Our target was a putative bacteriophage protein from Acetobacteraceae, possibly just one domain of it, and our binder was a 66-residue miniprotein.

The target: MPMLDVSDLLDDPDFCQTIVVTRMQDGTDGRGEATVEKTTFEFHGVVVPITSQELLRLPDAERLSGGISLYSRFNLLAGDGALSADEIIANNKTYTVVSVDDWGAFGAGFSVARCALLALQNED

The starting design: SLYEENLRFFEDVAERVRGHPKAPKDMPLIIAIFKANAPGASPKKVEKIFRRLMRKVRPIIEKYLN

Structure prediction before any mutation:
Amino acid sequence: MPMLDVSDLLDDPDFCQTIVVTRMQDGTDGRGEATVEKTTFEFHGVVVPITSQELLRLPDAERLSGGISLYSRFNLLAGDGALSADEIIANNKTYTVVSVDDWGAFGAGFSVARCALLALQNED
Amino acid sequence: SLYEENLRFFEDVAERVRGHPKAPKDMPLIIAIFKANAPGASPKKVEKIFRRLMRKVRPIIEKYLN
Repeated sequence: MPMLDVSDLLDDPDFCQTIVVTRMQDGTDGRGEATVEKTTFEFHGVVVPITSQELLRLPDAERLSGGISLYSRFNLLAGDGALSADEIIANNKTYTVVSVDDWGAFGAGFSVARCALLALQNED
Repeated sequence: SLYEENLRFFEDVAERVRGHPKAPKDMPLIIAIFKANAPGASPKKVEKIFRRLMRKVRPIIEKYLN
């Protein structure tokens, strides 16, 4: 019988694009001074712009205007007091992860990250 | 347009499935894939994407809506 799990579509290169993520980790050097380590990952995901109607139902709507929803199996971090939020690059734009809804990311499911567009210095 | 008609079809299925307490929550991913890949594509490509996604949607329809 066919499975009703659609998460394997996230393995299809025809439907997904490559997403680059930068994860920052706070630490200390051997002298006790604060440091930031950057780690880069690549994964595949589906990117959809956040619509105005979706914003009505989301916290942080002002921050998420112009942002994206990112569907993937990758465990993105929205951050907390100890961890910085992941930064992602999609479609030549940089976003920060605001929230993650995990719909079974470690099994046959996926997660949805709401990502805010980082302010661009170069206005066209 | 073919894109808009097919998107409405998927959105209608998602709305009807949402009324079933045991229905899978997979339709949002299917809609996201369609929204990410079909706009700006040729009508032939839109139909091909739609048929590929229908392989996942048809069992959902048969199990939960019929």

The design met the target with its second and third helices. Along helix 2, Leu29 and Ile33 lay against a hydrophobic surface formed by the target's Val6, Leu9, Leu10, Phe15, Val46, Tyr71 and Phe110, while Lys25 and Pro28 rested on the target's Trp103. Helix 3 ran past the target's N-terminal stretch, with Arg52 and Lys56 forming salt bridges to its aspartates.

None of these binders was made or tested, so every structure and binding effect here is a prediction. Each candidate was one swap in the binder, compared with the best design so far, the incumbent.

## Candidate 1: Asp26Pro

We began in helix 2, where Asp26 leaned on the target's Val6. Introduced into the incumbent, Asp26Pro produced no net change in predicted binding. Proline touched the same valine, so the contact apparently had no need of a charge. The starting design stayed.

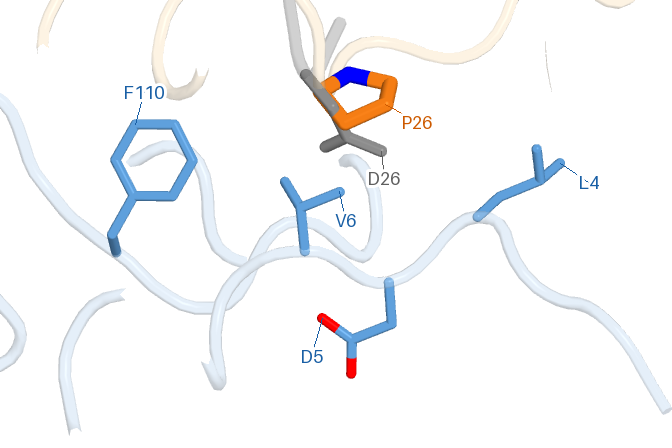
Asp26Pro near the target's Val6, with the old side chain in gray, the new one in orange and target residues in blue. Throughout, dashed lines are the polar contacts of just the one model drawn; the text follows the consensus of the predictions, so the two can differ.

## Candidate 2: Ile33Phe

Ile33, also in helix 2, sat against the target's Leu9, Phe15 and Val46. The Ile33Phe variant underperformed the incumbent in modelled binding. The ring reached Leu10 as well, but the binder shifted. Although Lys56 gained a hydrogen bond to the backbone of the target's Asp5, Arg52 lost its salt bridge to Asp14, and Lys63 and Tyr64 came off the target's Leu4. The ring was probably too bulky for the original fit.

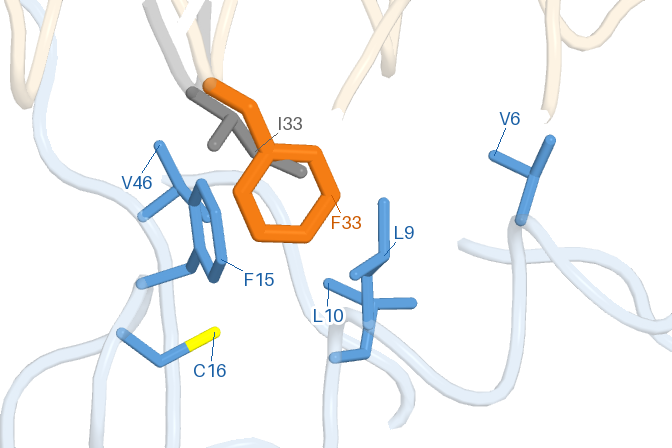
Ile33Phe among the target's Leu9, Leu10, Phe15 and Val46.

## Candidate 3: Ala32Trp

Next door, Ala32 touched the target's Tyr71. In silico, the Ala32Trp variant's affinity fell far below the incumbent's. No reliable bound arrangement emerged, so we had no new contacts to read. Most likely the largest amino acid could not fit where a methyl group had been.

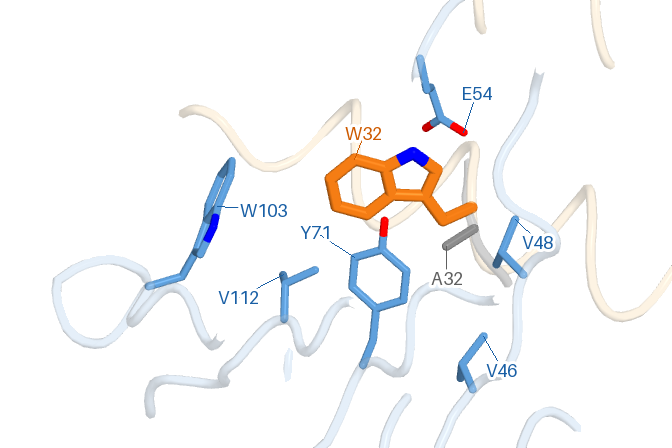
Ala32Trp near the target's Val48, Tyr71 and Trp103.

## Candidate 4: Pro28Met

Pro28, early in helix 2, rested on the target's Trp103. In the Pro28Met variant, the binder's predicted hold was stronger. Methionine kept that contact, while the binder's Lys22 gained the target's Gly107 and Lys25 gained Phe106, though Tyr64 let go of Leu4. Trading a rigid ring for a longer, flexible side chain may have let this end of the helix settle better. This became the incumbent.

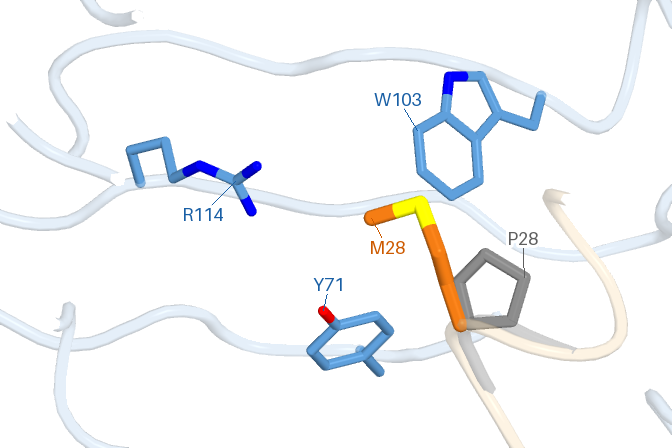
Pro28Met beside the target's Tyr71, Trp103 and Arg114.

## Candidate 5: Leu29Arg

Leu29, in helix 2, nestled among the target's Val6, Leu10, Tyr71 and Phe110. So, Leu29Arg versus the incumbent: the variant was predicted to bind far more weakly. The binder could no longer be placed with any certainty. Burying a charge among oily side chains costs it its surrounding water, and that was the likely problem.

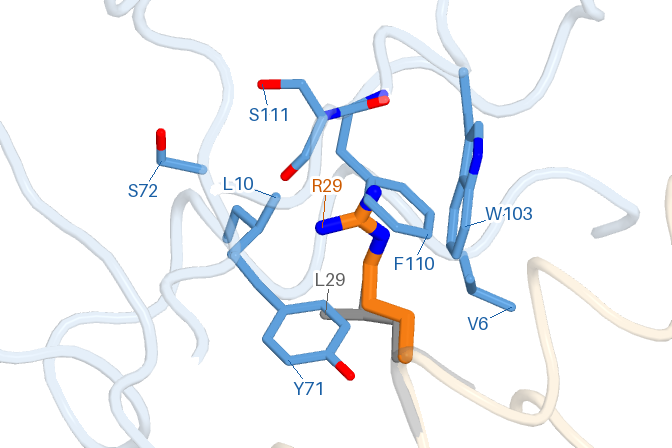
Leu29Arg, laid onto the earlier design's pose, with the target's Val6, Leu10, Tyr71 and Phe110.

## Candidate 6: Ala36Gly

Farther along helix 2, Ala36 only grazed the target's strand at Val46, Val47 and Val48. Introducing Ala36Gly left computed binding about where it was. Glycine grazed the same valines, and the methyl group seemed dispensable. Elsewhere, the Lys22–Gly107, Lys25–Phe106 and Ile33–Val46 contacts between binder and target lapsed without evident cost. We kept alanine.

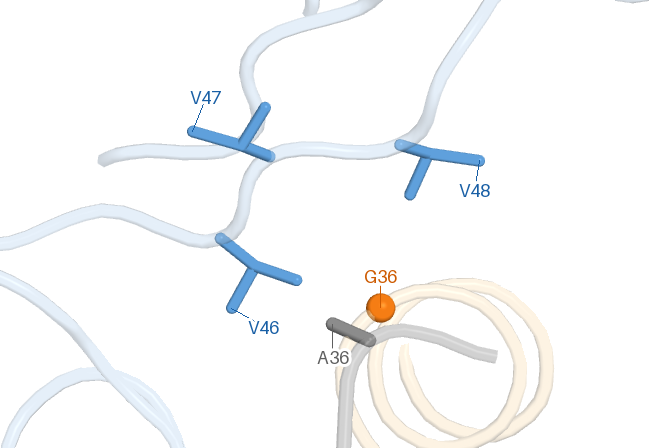
Ala36Gly facing the target's Val46, Val47 and Val48.

## Candidate 7: Ala32Gln

Here we returned to Ala32 and its contact with the target's Tyr71. The Ala32Gln variant badly underperformed the incumbent in predicted binding. Glutamine touched both Tyr71 and Val48, while the binder's Ile33 slipped off Val46. Since tryptophan had also fared poorly, the simplest inference was a shortage of room, perhaps made worse here by a polar amide against a valine.

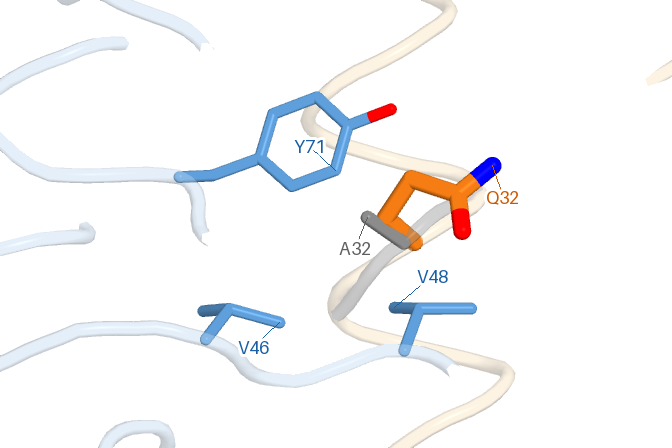
Ala32Gln with the target's Val46, Val48 and Tyr71.

## Candidate 8: Pro59Ser

Over in helix 3, Pro59 lightly brushed the target's Met3 and Leu4. In silico, the Pro59Ser variant's affinity was on par with the incumbent's. Serine made fuller contact with Leu4, but a small contact at the rim was presumably worth little. Proline stayed.

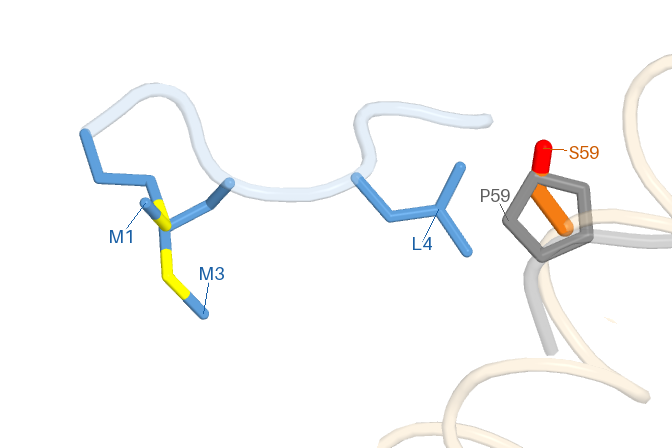
Pro59Ser near the target's Met1, Met3 and Leu4.

## Candidate 9: Ala36Leu

Back in helix 2, Ala36 still skimmed the target's Val46, Val47 and Val48. In the Ala36Leu variant, the modelled hold was much weaker. Leucine pressed on Val46, and the binder's Lys22 and Lys25 lost Gly107 and Phe106. Those same losses had been harmless with glycine, so the likelier cause was bulk wedged between the helix and the target's strand.

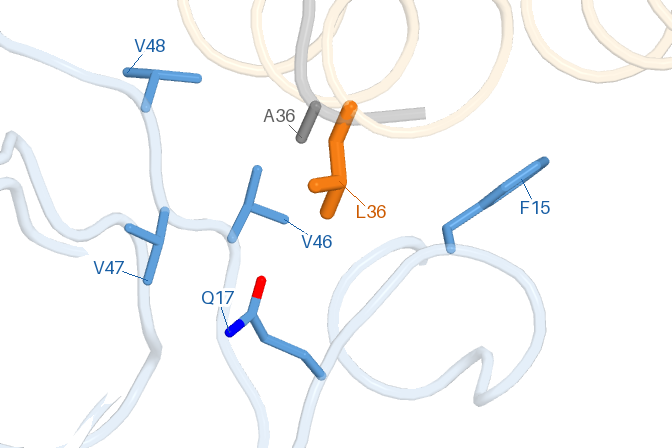
Ala36Leu with the target's Phe15, Val46, Val47 and Val48.

## Candidate 10: Met28Glu

The incumbent's Met28 lay on the target's Trp103. So, Met28Glu versus the incumbent: they were predicted to bind about equally. Glutamate kept Trp103, touched and hydrogen-bonded to Tyr71, and formed a salt bridge with Arg114. Those polar bonds may have just repaid the cost of pulling a charge from water. The position evidently accepted either kind of long, flexible side chain, and methionine remained.

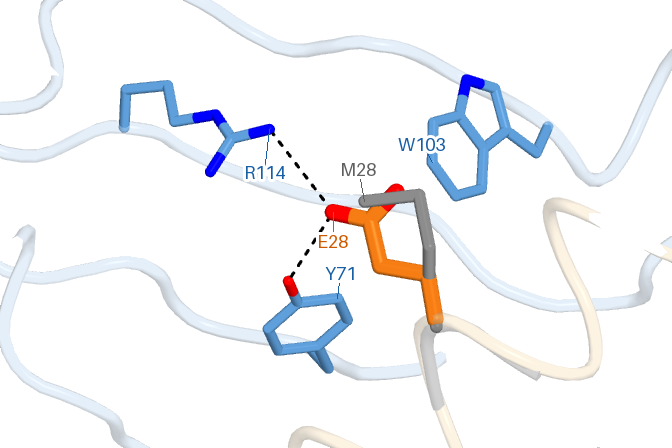
Met28Glu beside the target's Tyr71, Trp103 and Arg114.

## Candidate 11: Pro59Lys

Again we came to Pro59, with its faint touch on the target's Met3 and Leu4. Placed in the incumbent, Pro59Lys produced no real change in expected binding. Lysine lay against Leu4, and the binder's Ile60 joined it. As with serine, extra contact at this edge seemed to matter little, and the swap was not kept.

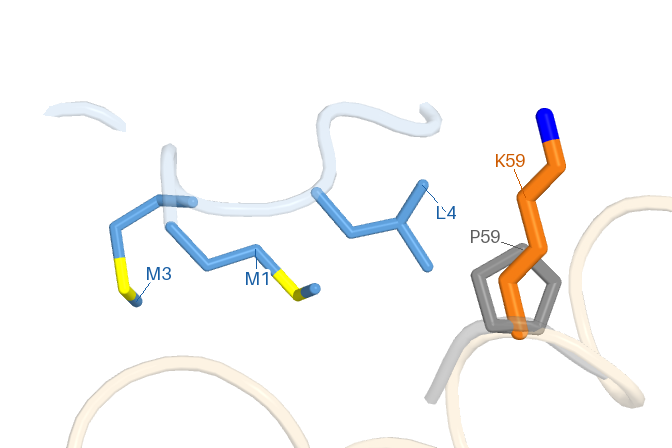
Pro59Lys near the target's Met1, Met3 and Leu4.

## Candidate 12: Lys56Tyr

Lys56, in helix 3, lay across the target's Val6 and Leu9 and formed a salt bridge with Asp8. The Lys56Tyr variant outperformed the incumbent in predicted binding. The salt bridge was gone, but the ring covered Leu4 and Asp5 as well as Val6 and Leu9. A broad, flat face on this largely hydrophobic patch was probably worth more than an ion pair competing with water. We carried tyrosine forward with Met28.

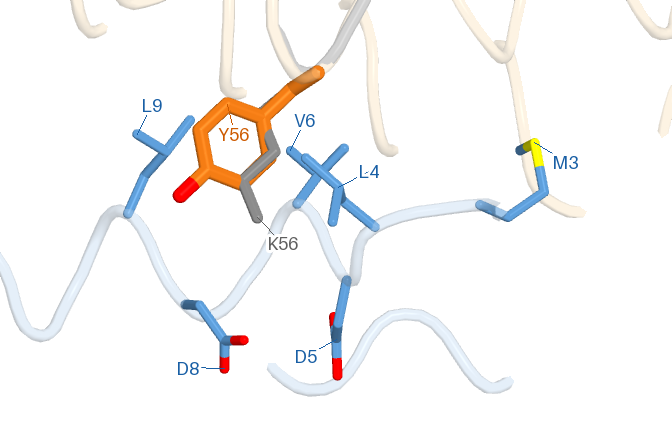
Lys56Tyr with the target's Leu4, Asp5, Val6, Asp8 and Leu9.

## Candidate 13: Ile49Leu

Earlier in helix 3, Ile49 touched the target's Phe15. In silico, the Ile49Leu variant's affinity matched the incumbent's. Leucine met the same ring, suggesting that the side chain's branching was unimportant here. Isoleucine stayed.

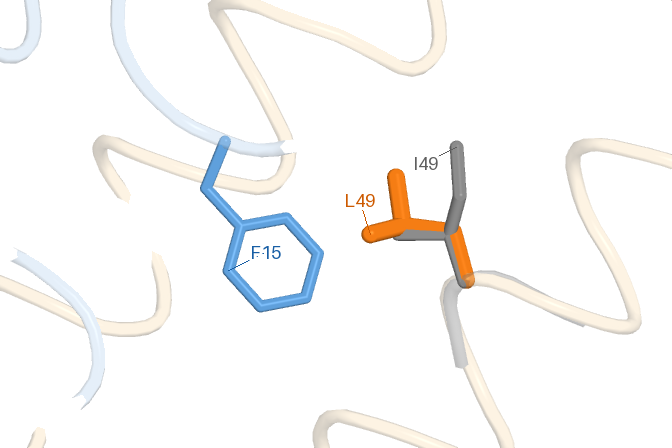
Ile49Leu next to the target's Phe15.

## Candidate 14: Tyr56Phe

Tyr56 now spanned the target's Leu4, Asp5, Val6 and Leu9. In the Tyr56Phe variant, the computed hold was essentially unchanged. Phenylalanine covered the same residues, which pointed to the ring, rather than the hydroxyl, as the useful part. Tyrosine remained.

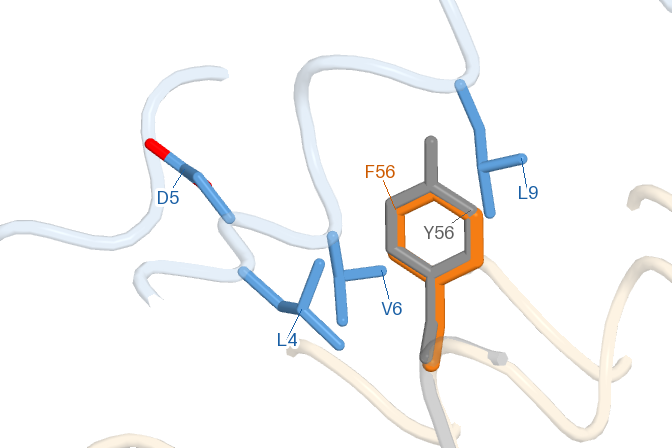
Tyr56Phe over the target's Leu4, Asp5, Val6 and Leu9.

## Candidate 15: Lys25Leu

At the start of helix 2, Lys25 lay along the target's Trp103, Phe106 and Ala108. So, Lys25Leu versus the incumbent: the variant was predicted to bind more tightly. Leucine kept Trp103 and Ala108, though not Phe106, and the binder's Met28 now also reached Tyr71 and Phe110. A compact, uncharged side chain plausibly suited this nonpolar corner and let its neighbor settle in. Leu25 joined Met28 and Tyr56 in the incumbent.

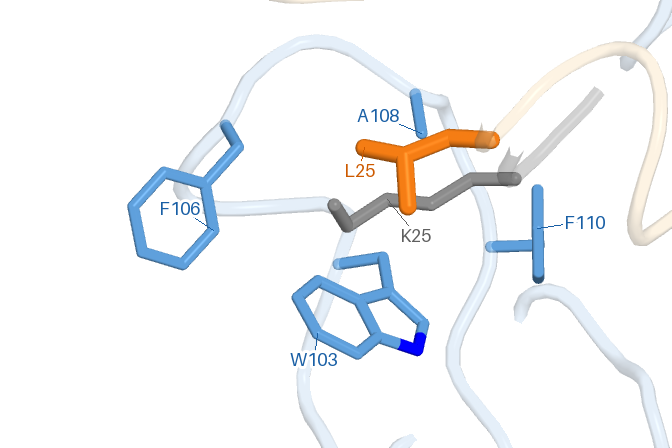
Lys25Leu with the target's Trp103, Phe106, Ala108 and Phe110.

## Candidate 16: Ile30Val

Ile30, in helix 2, rested on the target's Val6. Introduced into the incumbent, Ile30Val made no appreciable difference to predicted binding. The shorter valine only skimmed Val6 and Leu9, so close contact here apparently contributed little. We kept isoleucine.

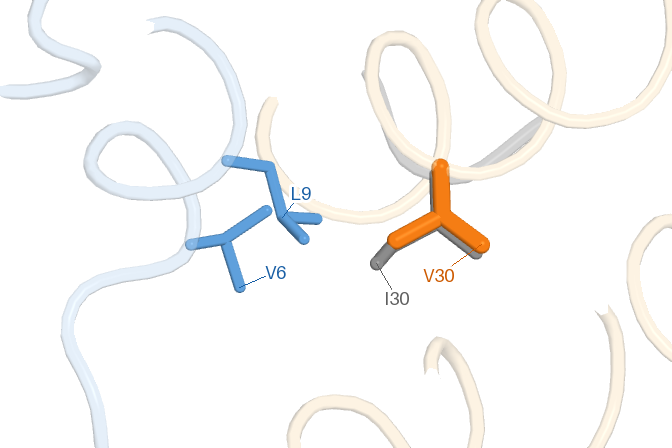
Ile30Val near the target's Val6 and Leu9.

## Candidate 17: Tyr56Phe

This swap came up again, now with Leu25 present and Tyr56 still on the target's Leu4, Asp5, Val6 and Leu9. The Tyr56Phe variant's modelled binding paralleled the incumbent's. The contacts were the same, and once more the hydroxyl looked optional. The incumbent stood.

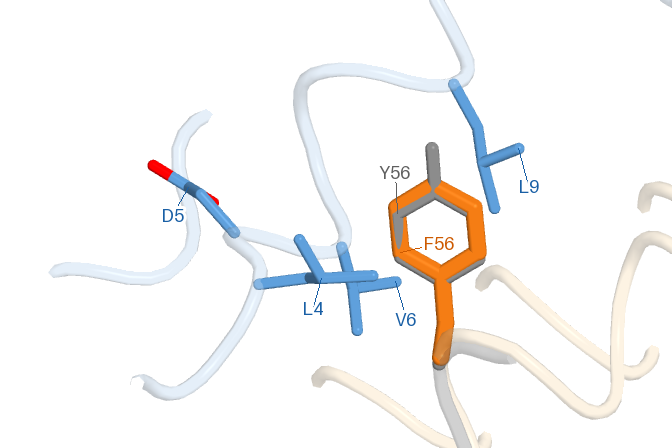
Tyr56Phe against the target's Leu4, Asp5, Val6 and Leu9.

## Candidate 18: Arg55His

Arg55, in helix 3, made only glancing contact with the target's Leu4. In silico, the Arg55His variant's affinity was level with the incumbent's. Histidine settled against Leu4, but as at position 59, touching that leucine seemed to add little by itself. Arginine stayed.

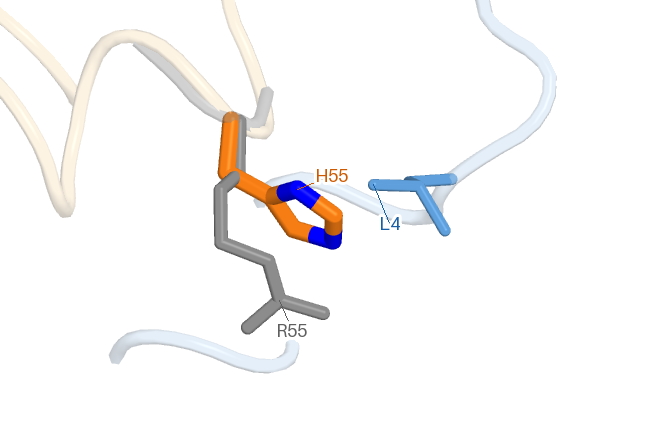
Arg55His beside the target's Leu4.

## Candidate 19: Lys35Arg

Lys35, in helix 2, leaned on the target's Val48. In the Lys35Arg variant, the predicted hold was about the same. Arginine kept Val48 and added a hydrogen bond to the backbone of Pro49 and a salt bridge with Glu54. The contacts alone did not explain why these brought no gain, though competition from water was one possibility. The swap was not adopted.

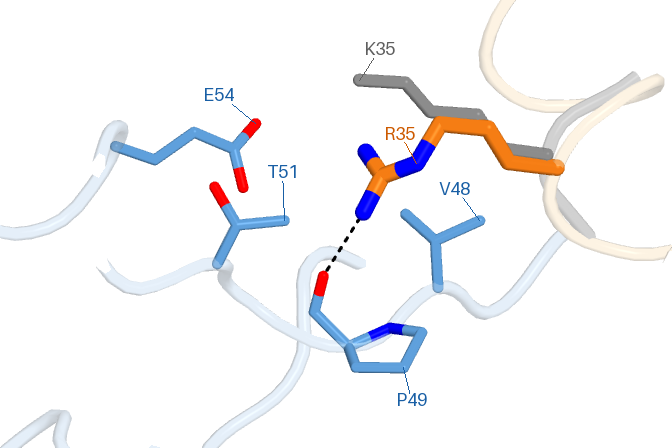
Lys35Arg with the target's Val48, Pro49, Thr51 and Glu54.

## What the target wanted

The best design overall carried Lys25Leu/Pro28Met/Lys56Tyr. It was predicted to bind far better than the starting design, and its interface was modelled with confidence.

The final design: SLYEENLRFFEDVAERVRGHPKAPLDMMLIIAIFKANAPGASPKKVEKIFRRLMRYVRPIIEKYLN

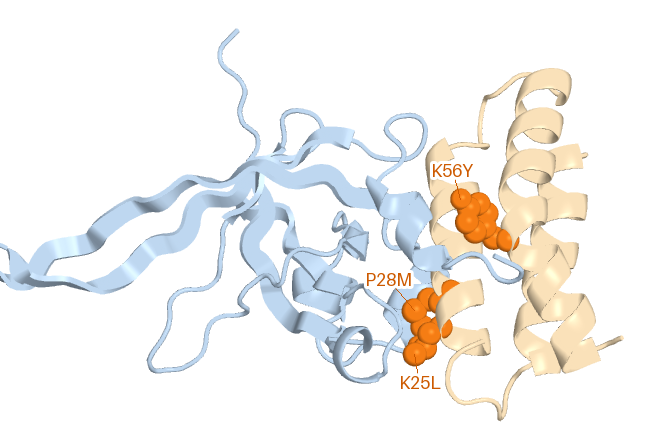
The final complex, with the target in pale blue, the binder in pale orange and the side chains changed from the start as orange spheres.

So what did the predictions favor? At the center, they favored medium-sized aliphatic side chains on helix 2: Leu29 among the target's Val6, Leu10, Tyr71 and Phe110, and Ile33 against Leu9, Phe15 and Val46. Beside these, binder positions 32 and 36 needed to stay small, with alanine at 32 and alanine or glycine at 36.

The predicted gains came around that core. Facing the target's Trp103, the models preferred leucine to lysine at 25, and a long, flexible side chain at 28, where glutamate did as well as methionine. At 56 they favored an aromatic ring, tyrosine or phenylalanine, over the target's Leu4, Val6 and Leu9.

The binder's Asn37 kept its hydrogen bond to the backbone of Phe15, and Arg52 its salt bridges to Asp12 and Asp14, but neither was varied, so their worth remained unknown. Positions 26, 30, 35, 49, 55 and 59 tolerated the swaps tried, and added contacts there brought no predicted benefit. What the predictions warned against was a buried charge at 29, a bulky ring at 33, and anything large at 32 or 36.